Q: How does a nanobody grip a mostly helical patch where acidic side chains and polar amides sit among aromatic and aliphatic ones? That is the problem posed by this DUF7673 domain-containing protein from Burkholderiales.

The target sequence is: MATLTDKEIEALRRLIGHAKRDSGQSRRVADFLLAWWNAAQCGGFDFTSMWGCDEAIIEDMITVFAFIGRNNAYPDSLGFESDFVAIIHEWRPELEE

The starting nanobody is: QVQLVESGGGSVQAGGSLRLSCAASGNTSSIKIMGWFRQGPGKEREGVASINTKLGTTYYTDSVKGRFTISQDNAKNTIYLQMNSLKPEDTAMYFCAGASRITPKDWLESYVSYWGRGTQVTVSS

Predicted structure:
Amino acid sequence: MATLTDKEIEALRRLIGHAKRDSGQSRRVADFLLAWWNAAQCGGFDFTSMWGCDEAIIEDMITVFAFIGRNNAYPDSLGFESDFVAIIHEWRPELEE
Amino acid sequence: QVQLVESGGGSVQAGGSLRLSCAASGNTSSIKIMGWFRQGPGKEREGVASINTKLGTTYYTDSVKGRFTISQDNAKNTIYLQMNSLKPEDTAMYFCAGASRITPKDWLESYVSYWGRGTQVTVSS
Repeated sequence: MATLTDKEIEALRRLIGHAKRDSGQSRRVADFLLAWWNAAQCGGFDFTSMWGCDEAIIEDMITVFAFIGRNNAYPDSLGFESDFVAIIHEWRPELEE
Repeated sequence: QVQLVESGGGSVQAGGSLRLSCAASGNTSSIKIMGWFRQGPGKEREGVASINTKLGTTYYTDSVKGRFTISQDNAKNTIYLQMNSLKPEDTAMYFCAGASRITPKDWLESYVSYWGRGTQVTVSS
């Protein structure tokens, strides 16, 4: 079973925190996370959207992206289901209709 | 208040085909994803295939890709699993399942809100 390192957990937790806010950077982080969760239903992630994010957010995206590339695991199986439900409520409410 | 009723299970020789059906009744508008799990002898129950009932997007576990096809008839609130090129490893109790919200791209037990009773599929060599 895939597990995140402490560094990866902290990066992911920070991204989740950003995605739960209501700003332009928050939307970009949500797009990144939801493309991992289910791009077919939530949309993909335009890599140039990173250019609209603070450097610290970009570094966290890189850390999480590296984990995603090495592991076949989705956020719910890693213990982040409730966090991703919250992100979907904020940024993709039409999918819950 | 949702019921899921499977049918179409049975015995077949390796290389054969079977088609499973699952009819949903009750508050079917609450179901966003329907699909199939299976549990083989001595194994944990695993997701096999799922379909988003509104969008029609599908998921398949790797071991069945190219051999199994999930489909739906929304007028009948029914999904189907066409199982071709069956192998002894496909022998399992097959369960219809429904989720009340959209899910990640995989298909896990923790997503499921409603379960059917299961139908046995046996593939002999």

A: It has to cover the greasy surface while finding partners for the polar groups it buries. All structures and binding effects here are computed, not measured. Numbering is sequential along each chain, with no antibody scheme. Every substitution is in the nanobody, and each trial is compared with the template, the best design so far.

Q: Is the nanobody a worse binder after I102->L and T103->S in CDR3?

A: Yes, it is predicted to bind worse. In the template, I102 rests against the target's W37 and L95, and the backbone of T103 hydrogen-bonds to the target's N38. The variant has no reliable pose. Both substitutions remove beta branching, which may loosen the loop, but their effects cannot be separated.

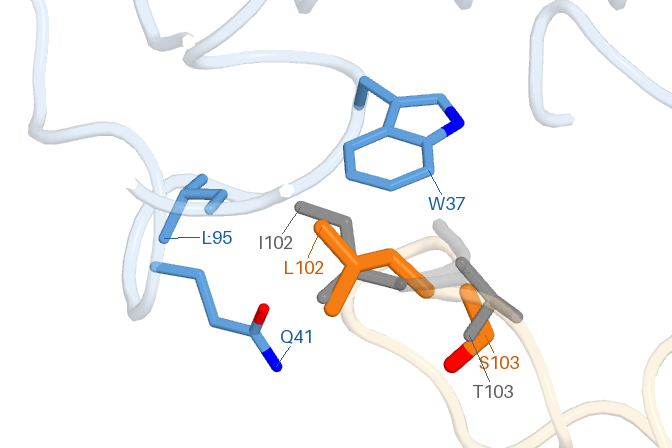
I102->L and T103->S near the target's W37, Q41 and L95, with old side chains gray, new ones orange and target residues blue. In every panel, a dashed line is a polar contact in that particular model; a bond that most other predictions lack is treated as absent in the text.

Q: Give me a call on N52->T in CDR2 with T103->Y and P104->V: keep, cut or indifferent?

A: Cut; predicted binding worsens. N52 hydrogen-bonds to the target's Q41, and P104 nestles against its W37, Y74 and D76. Losing proline's rigid ring or adding a bulky tyrosine next door could disturb that fit, but the variant's placement is too uncertain to tell.

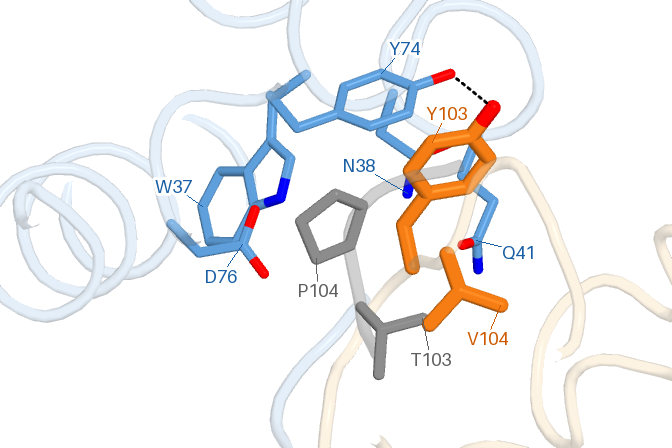
T103->Y and P104->V with the target's W37, N38, Q41, Y74 and D76.

Q: Are N52->F and D106->G harmful or helpful to the complex?

A: Harmful, by prediction. Phenylalanine cannot reproduce the side-chain hydrogen bond to the target's Q41, and glycine removes the CDR3 side chain lying against the target's Y74. Either might matter, and no dependable pose emerges.

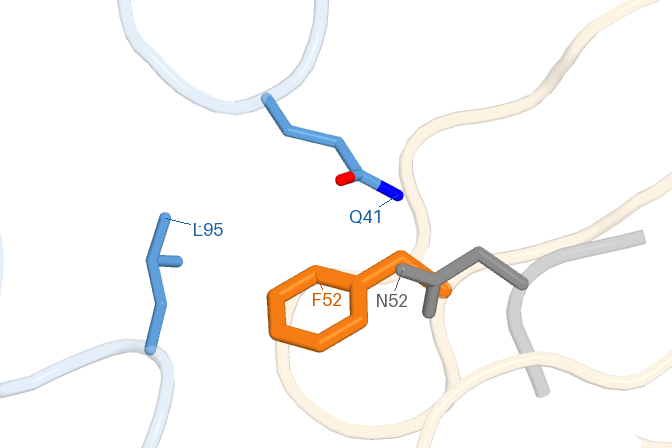
N52->F beside the target's Q41 and L95.

Q: Are L108->R and Y111->H, both in CDR3, likely to strengthen binding?

A: Yes, they are predicted to. L108 only grazes the target's S77, whereas R108 forms a salt bridge with the target's D76. H111 hydrogen-bonds to that same aspartate, which Y111 merely leans on. The backbones of I102 and T103 also gain hydrogen bonds to the target's W37, although I102 loses its packing there. Giving the carboxylate polar partners plausibly explains the gain. The pair enters the template.

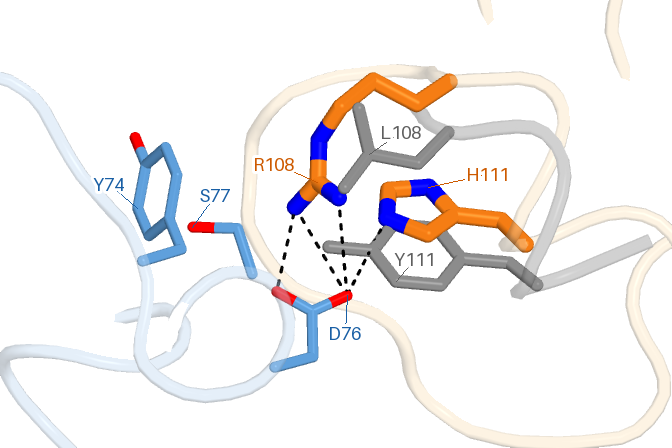
L108->R and Y111->H with the target's Y74, D76 and S77.

Q: Explain what K105->G does to binding.

A: It enhances predicted binding. The CDR3 lysine lies against the target's Y74 and makes a backbone-to-backbone hydrogen bond with its W37. Glycine gives up the former and keeps the latter, while the backbone of neighboring P104 gains a hydrogen bond to the target's N38. Shedding the side chain may let the loop settle closer. G105 is carried forward.

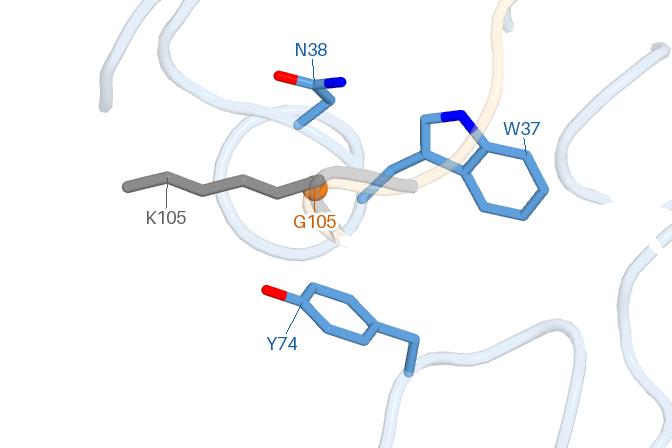
K105->G near the target's W37, N38 and Y74.

Q: Would R108->K with S110->D help or hurt the interaction?

A: Hurt, and badly, in the prediction. The template's R108 pairs with the target's D76, which S110 just brushes. Lysine keeps the charge but lacks arginine's forked hydrogen-bonding head, and D110 could bring like charges together. Without a trustworthy pose, both explanations are conjecture.

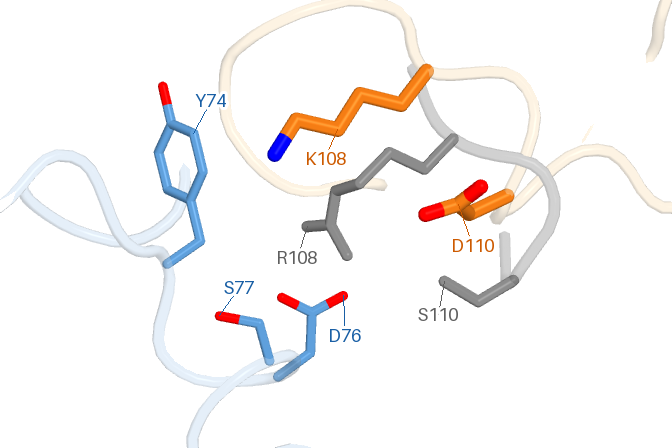
R108->K and S110->D with the target's Y74, D76 and S77.

Q: Does the nanobody bind worse after T53->K and L55->I in CDR2?

A: No, it is predicted to bind better. Neither threonine nor lysine at 53 keeps a steady contact with the target, and I55 sits against the target's Q41 and L95 just as L55 does. The contacts do not explain the gain. Both substitutions join the template.

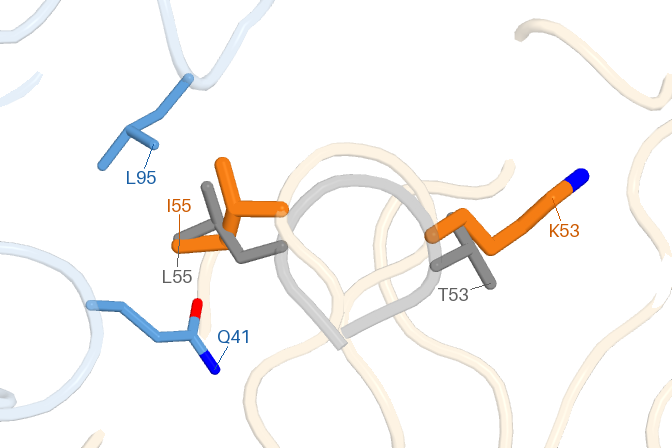
L55->I and T53->K with the target's Q41 and L95.

Q: What is the call on N52->S with S110->G?

A: Cut; predicted binding falls sharply. S52 still touches the target's Q41 but loses asparagine's hydrogen bond to it, and G110 gives up serine's faint contact with the target's D76. The nanobody's K54 also loses a hydrogen bond to the backbone of the target's E94. This trial alone cannot apportion the damage.

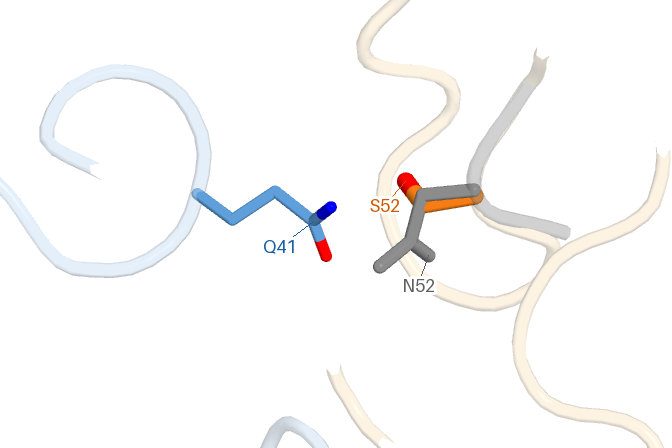
N52->S beside the target's Q41.

Q: Is P104->R harmful or helpful?

A: Very harmful, according to the model. Proline fits against the target's W37, Y74 and D76, with its backbone bonded to N38. The arginine variant cannot be placed with confidence. Even with an aspartate nearby, a long, flexible cation seems a poor replacement for a compact ring that fits aromatic surfaces and constrains the loop.

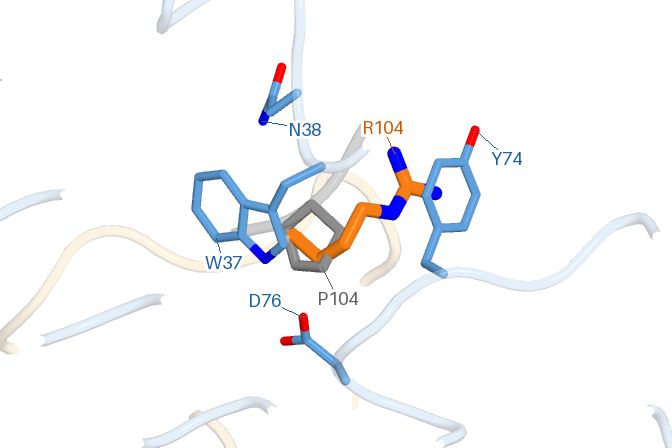
P104->R with the target's W37, N38, Y74 and D76.

Q: Is N52->S alone likely to strengthen binding?

A: No, it is predicted to weaken it. The shorter serine stays in contact with the target's Q41 but makes no hydrogen bond to it. The nanobody's T57 gains contact with the target's A40, which apparently does not compensate in this template.

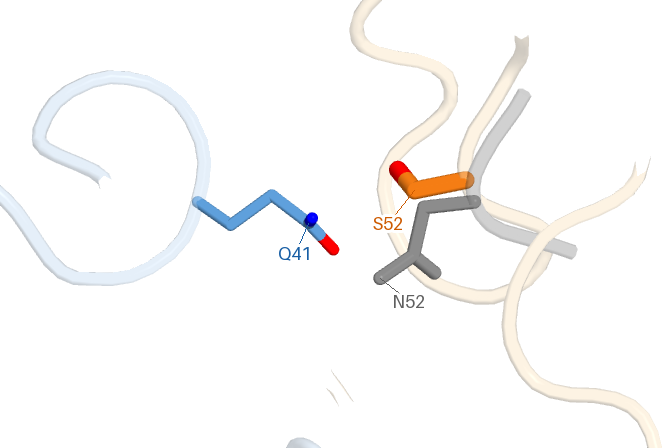
N52->S next to the target's Q41.

Q: What does S110->G do on its own?

A: It greatly impairs predicted binding. Serine only skims the target's D76, and glycine has no lasting contact, too small a change to explain the result. Perhaps serine helps shape CDR3 and glycine leaves it too flexible. This substitution could account for much of the loss seen when it accompanies N52->S.

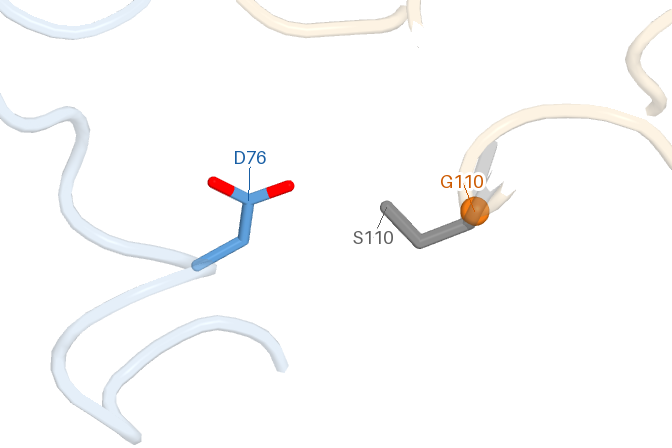
S110->G near the target's D76.

Q: Would I33->T in CDR1, together with N52->S and R101->L, help or hurt?

A: Help, the prediction says. T33 loses isoleucine's marginal contact with the target's Q41, and S52 only brushes that glutamine. In CDR3, L101 trades a salt bridge with the target's E81 for light contact with W37 and E81. K54 loses its bond to the target's E94 backbone, and P104 its contact with the target's D76. In return, T57 meets the target's A40 and I102 reaches its I88.

Better nonpolar packing may outweigh the polar losses, though no single substitution can take credit. All three enter the template, including one predicted to hurt alone, so context matters.

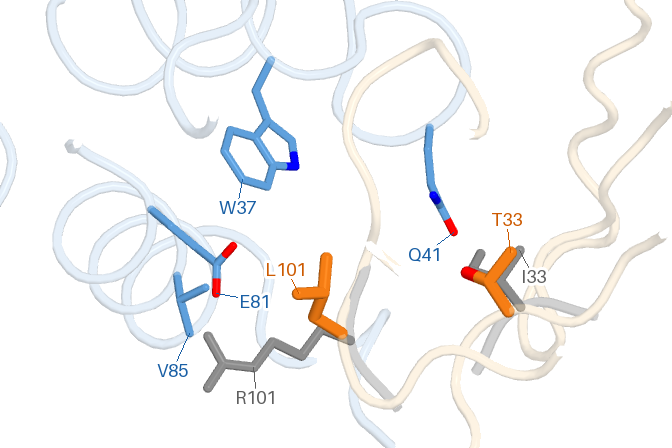
R101->L and I33->T with the target's W37, Q41, E81 and V85.

Q: Is this a worse binder after P104->F and G105->N?

A: Yes, it is predicted to be far worse, and its pose is unresolved. These template positions lie against the target's W37 and hydrogen-bond through their backbones to N38 and W37, respectively. Enlarging both may crowd that close approach.

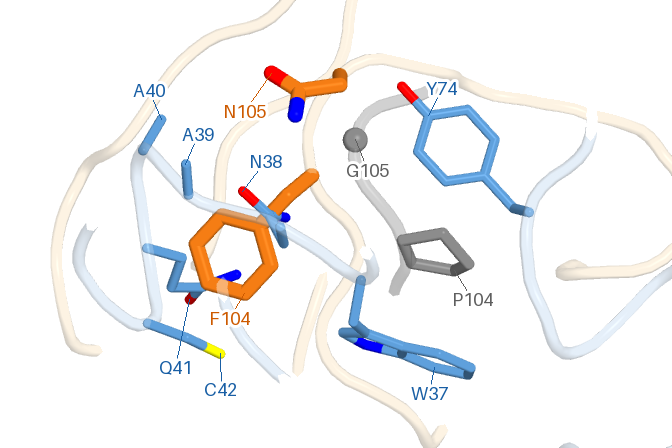
P104->F and G105->N, laid onto the earlier design's pose, with the target's W37, N38, A40, Q41 and Y74 among the residues drawn.

Q: Keep, cut or indifferent on I102->L with G105->R?

A: Cut; computed binding drops steeply. I102 fits against the target's I88 and L95, and both it and G105 make backbone hydrogen bonds to the target's W37. No convincing pose shows what survives. Leucine changes the shape and arginine adds bulk, though a long side chain at 105 is not impossible, since the starting design has lysine there.

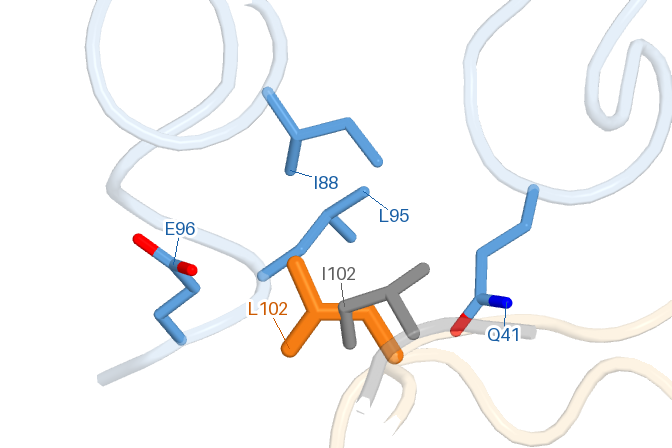
I102->L, laid onto the earlier design's pose, with the target's Q41, I88, L95 and E96.

Q: Are T57->L and G105->W harmful or helpful?

A: Strongly harmful, by prediction. In CDR2, T57 rests on the target's small A40, while G105 lies backbone to backbone with its W37. Larger side chains could push the surfaces apart at either spot, but the variant's geometry is uncertain.

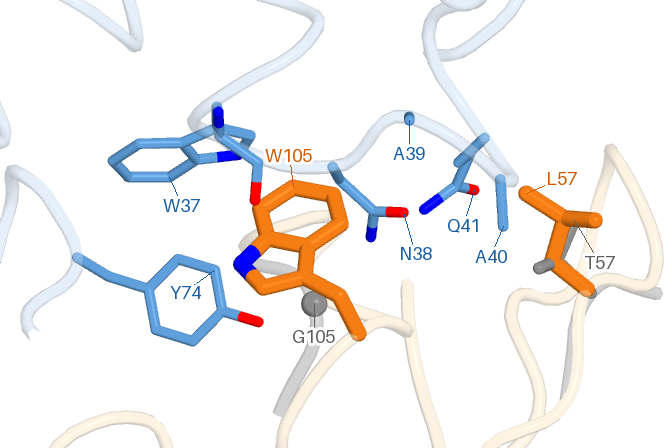
G105->W and T57->L, laid onto the earlier design's pose, near the target's W37, N38, A39, A40, Q41 and Y74.

Q: Are I102->R and P104->A likely to strengthen binding?

A: No, they are expected to weaken it greatly. Arginine puts a charge where isoleucine meets the target's nonpolar I88 and L95, and alanine removes the ring that fits its W37 and Y74. Both are plausible causes, with no reliable pose to distinguish them.

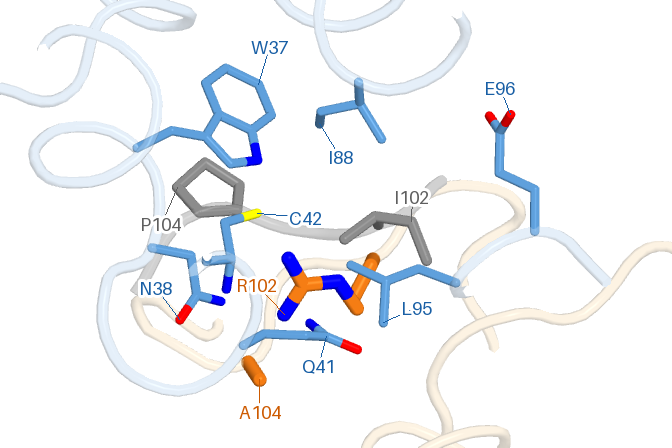
I102->R and P104->A, laid onto the earlier design's pose, with target residues including W37, N38, I88 and L95.

Q: Explain the effect of L101->Y, G105->S and S110->Y.

A: They severely impair predicted binding, despite adding contacts. Y101 lies against the target's W37, E81 and V85, making fuller contact than leucine. S105 keeps the backbone bond to the target's W37, adds a hydrogen bond to N38 and touches Y74. Y110 hydrogen-bonds to the target's D76 and presses against it and S77, while P104 regains contact with D76.

However, R108 loses its salt bridge to that aspartate. Tyrosine at 110 may displace a more valuable partner, though no substitution is isolated here.

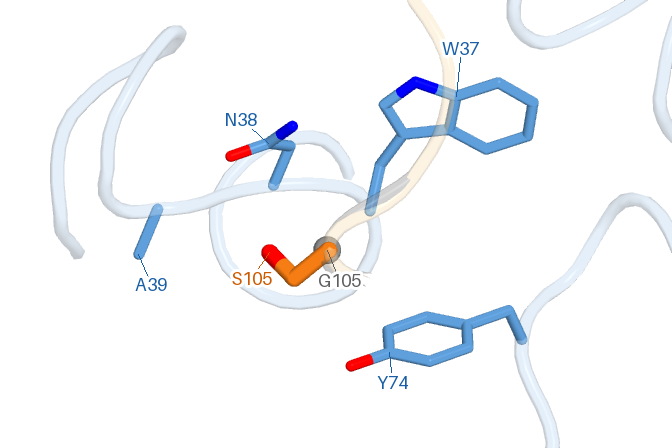
G105->S with the target's W37, N38, A39 and Y74.

Q: Would D106->L help or hurt?

A: Hurt, by a wide predicted margin. D106 lies against the target's Y74, so leucine might seem a reasonable match, yet the variant finds no credible pose. That contact alone does not explain the loss. Aspartate may support the loop's shape, which would also fit the earlier decline with D106->G, although that trial includes N52->F.

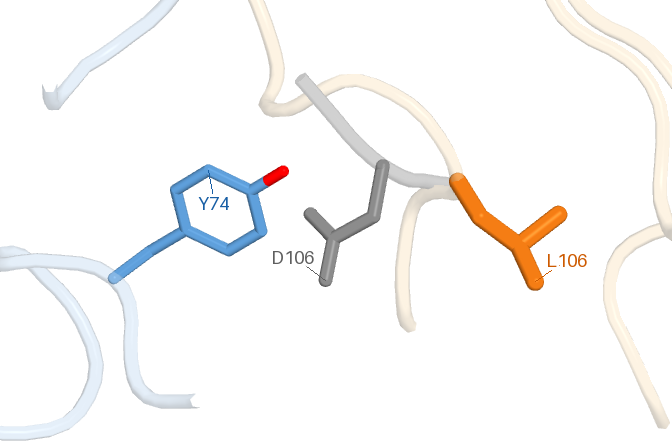
D106->L, laid onto the earlier design's pose, beside the target's Y74.

Q: Which design is best overall?

A: The one carrying I33->T, N52->S, T53->K, L55->I, R101->L, K105->G, L108->R and Y111->H. It is predicted to bind far better than the start, with a confidently modelled interface.

Its sequence is: QVQLVESGGGSVQAGGSLRLSCAASGNTSSIKTMGWFRQGPGKEREGVASISKKIGTTYYTDSVKGRFTISQDNAKNTIYLQMNSLKPEDTAMYFCAGASLITPGDWRESHVSYWGRGTQVTVSS

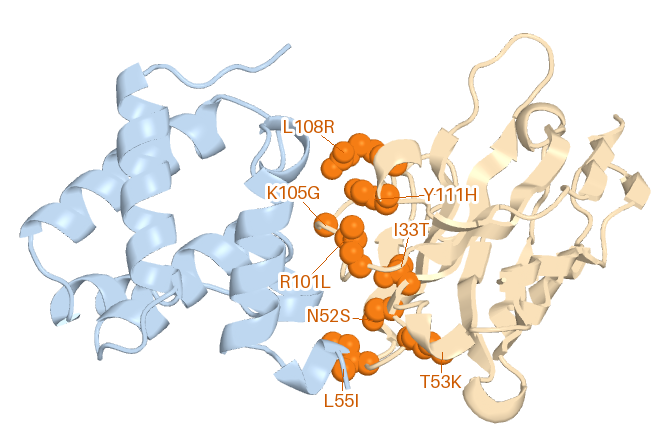
The final complex, with the target pale blue, the nanobody pale orange and side chains that differ from the start as orange spheres.

Q: What does this target want from a binder?

A: The predictions favor a CDR3 whose backbone, from 102 to 105, hydrogen-bonds to the target's W37 and N38. They favor nonpolar I102 against the target's I88 and L95, compact P104 against its W37 and Y74, glycine at 105, and aspartate at 106 beside Y74. The target's D76 appears best served by the cation and hydrogen-bonding ring of R108 and H111, with serine retained at 110.

Around that core, the nanobody's K54 and I55 cover the target's L95, I55 also meets Q41, T57 rests on A40, and K32 bonds to the backbone of E96. The salt bridge from 101 and the hydrogen bond from 52 look dispensable in the right combination.

The clearest things to avoid are arginine at 104, leucine at 106 and glycine at 110, each very costly alone in the predictions. Replacing I102 or enlarging G105 also looks unfavorable, though only combined substitutions test this, as does adding contacts at the expense of the salt bridge to the target's D76.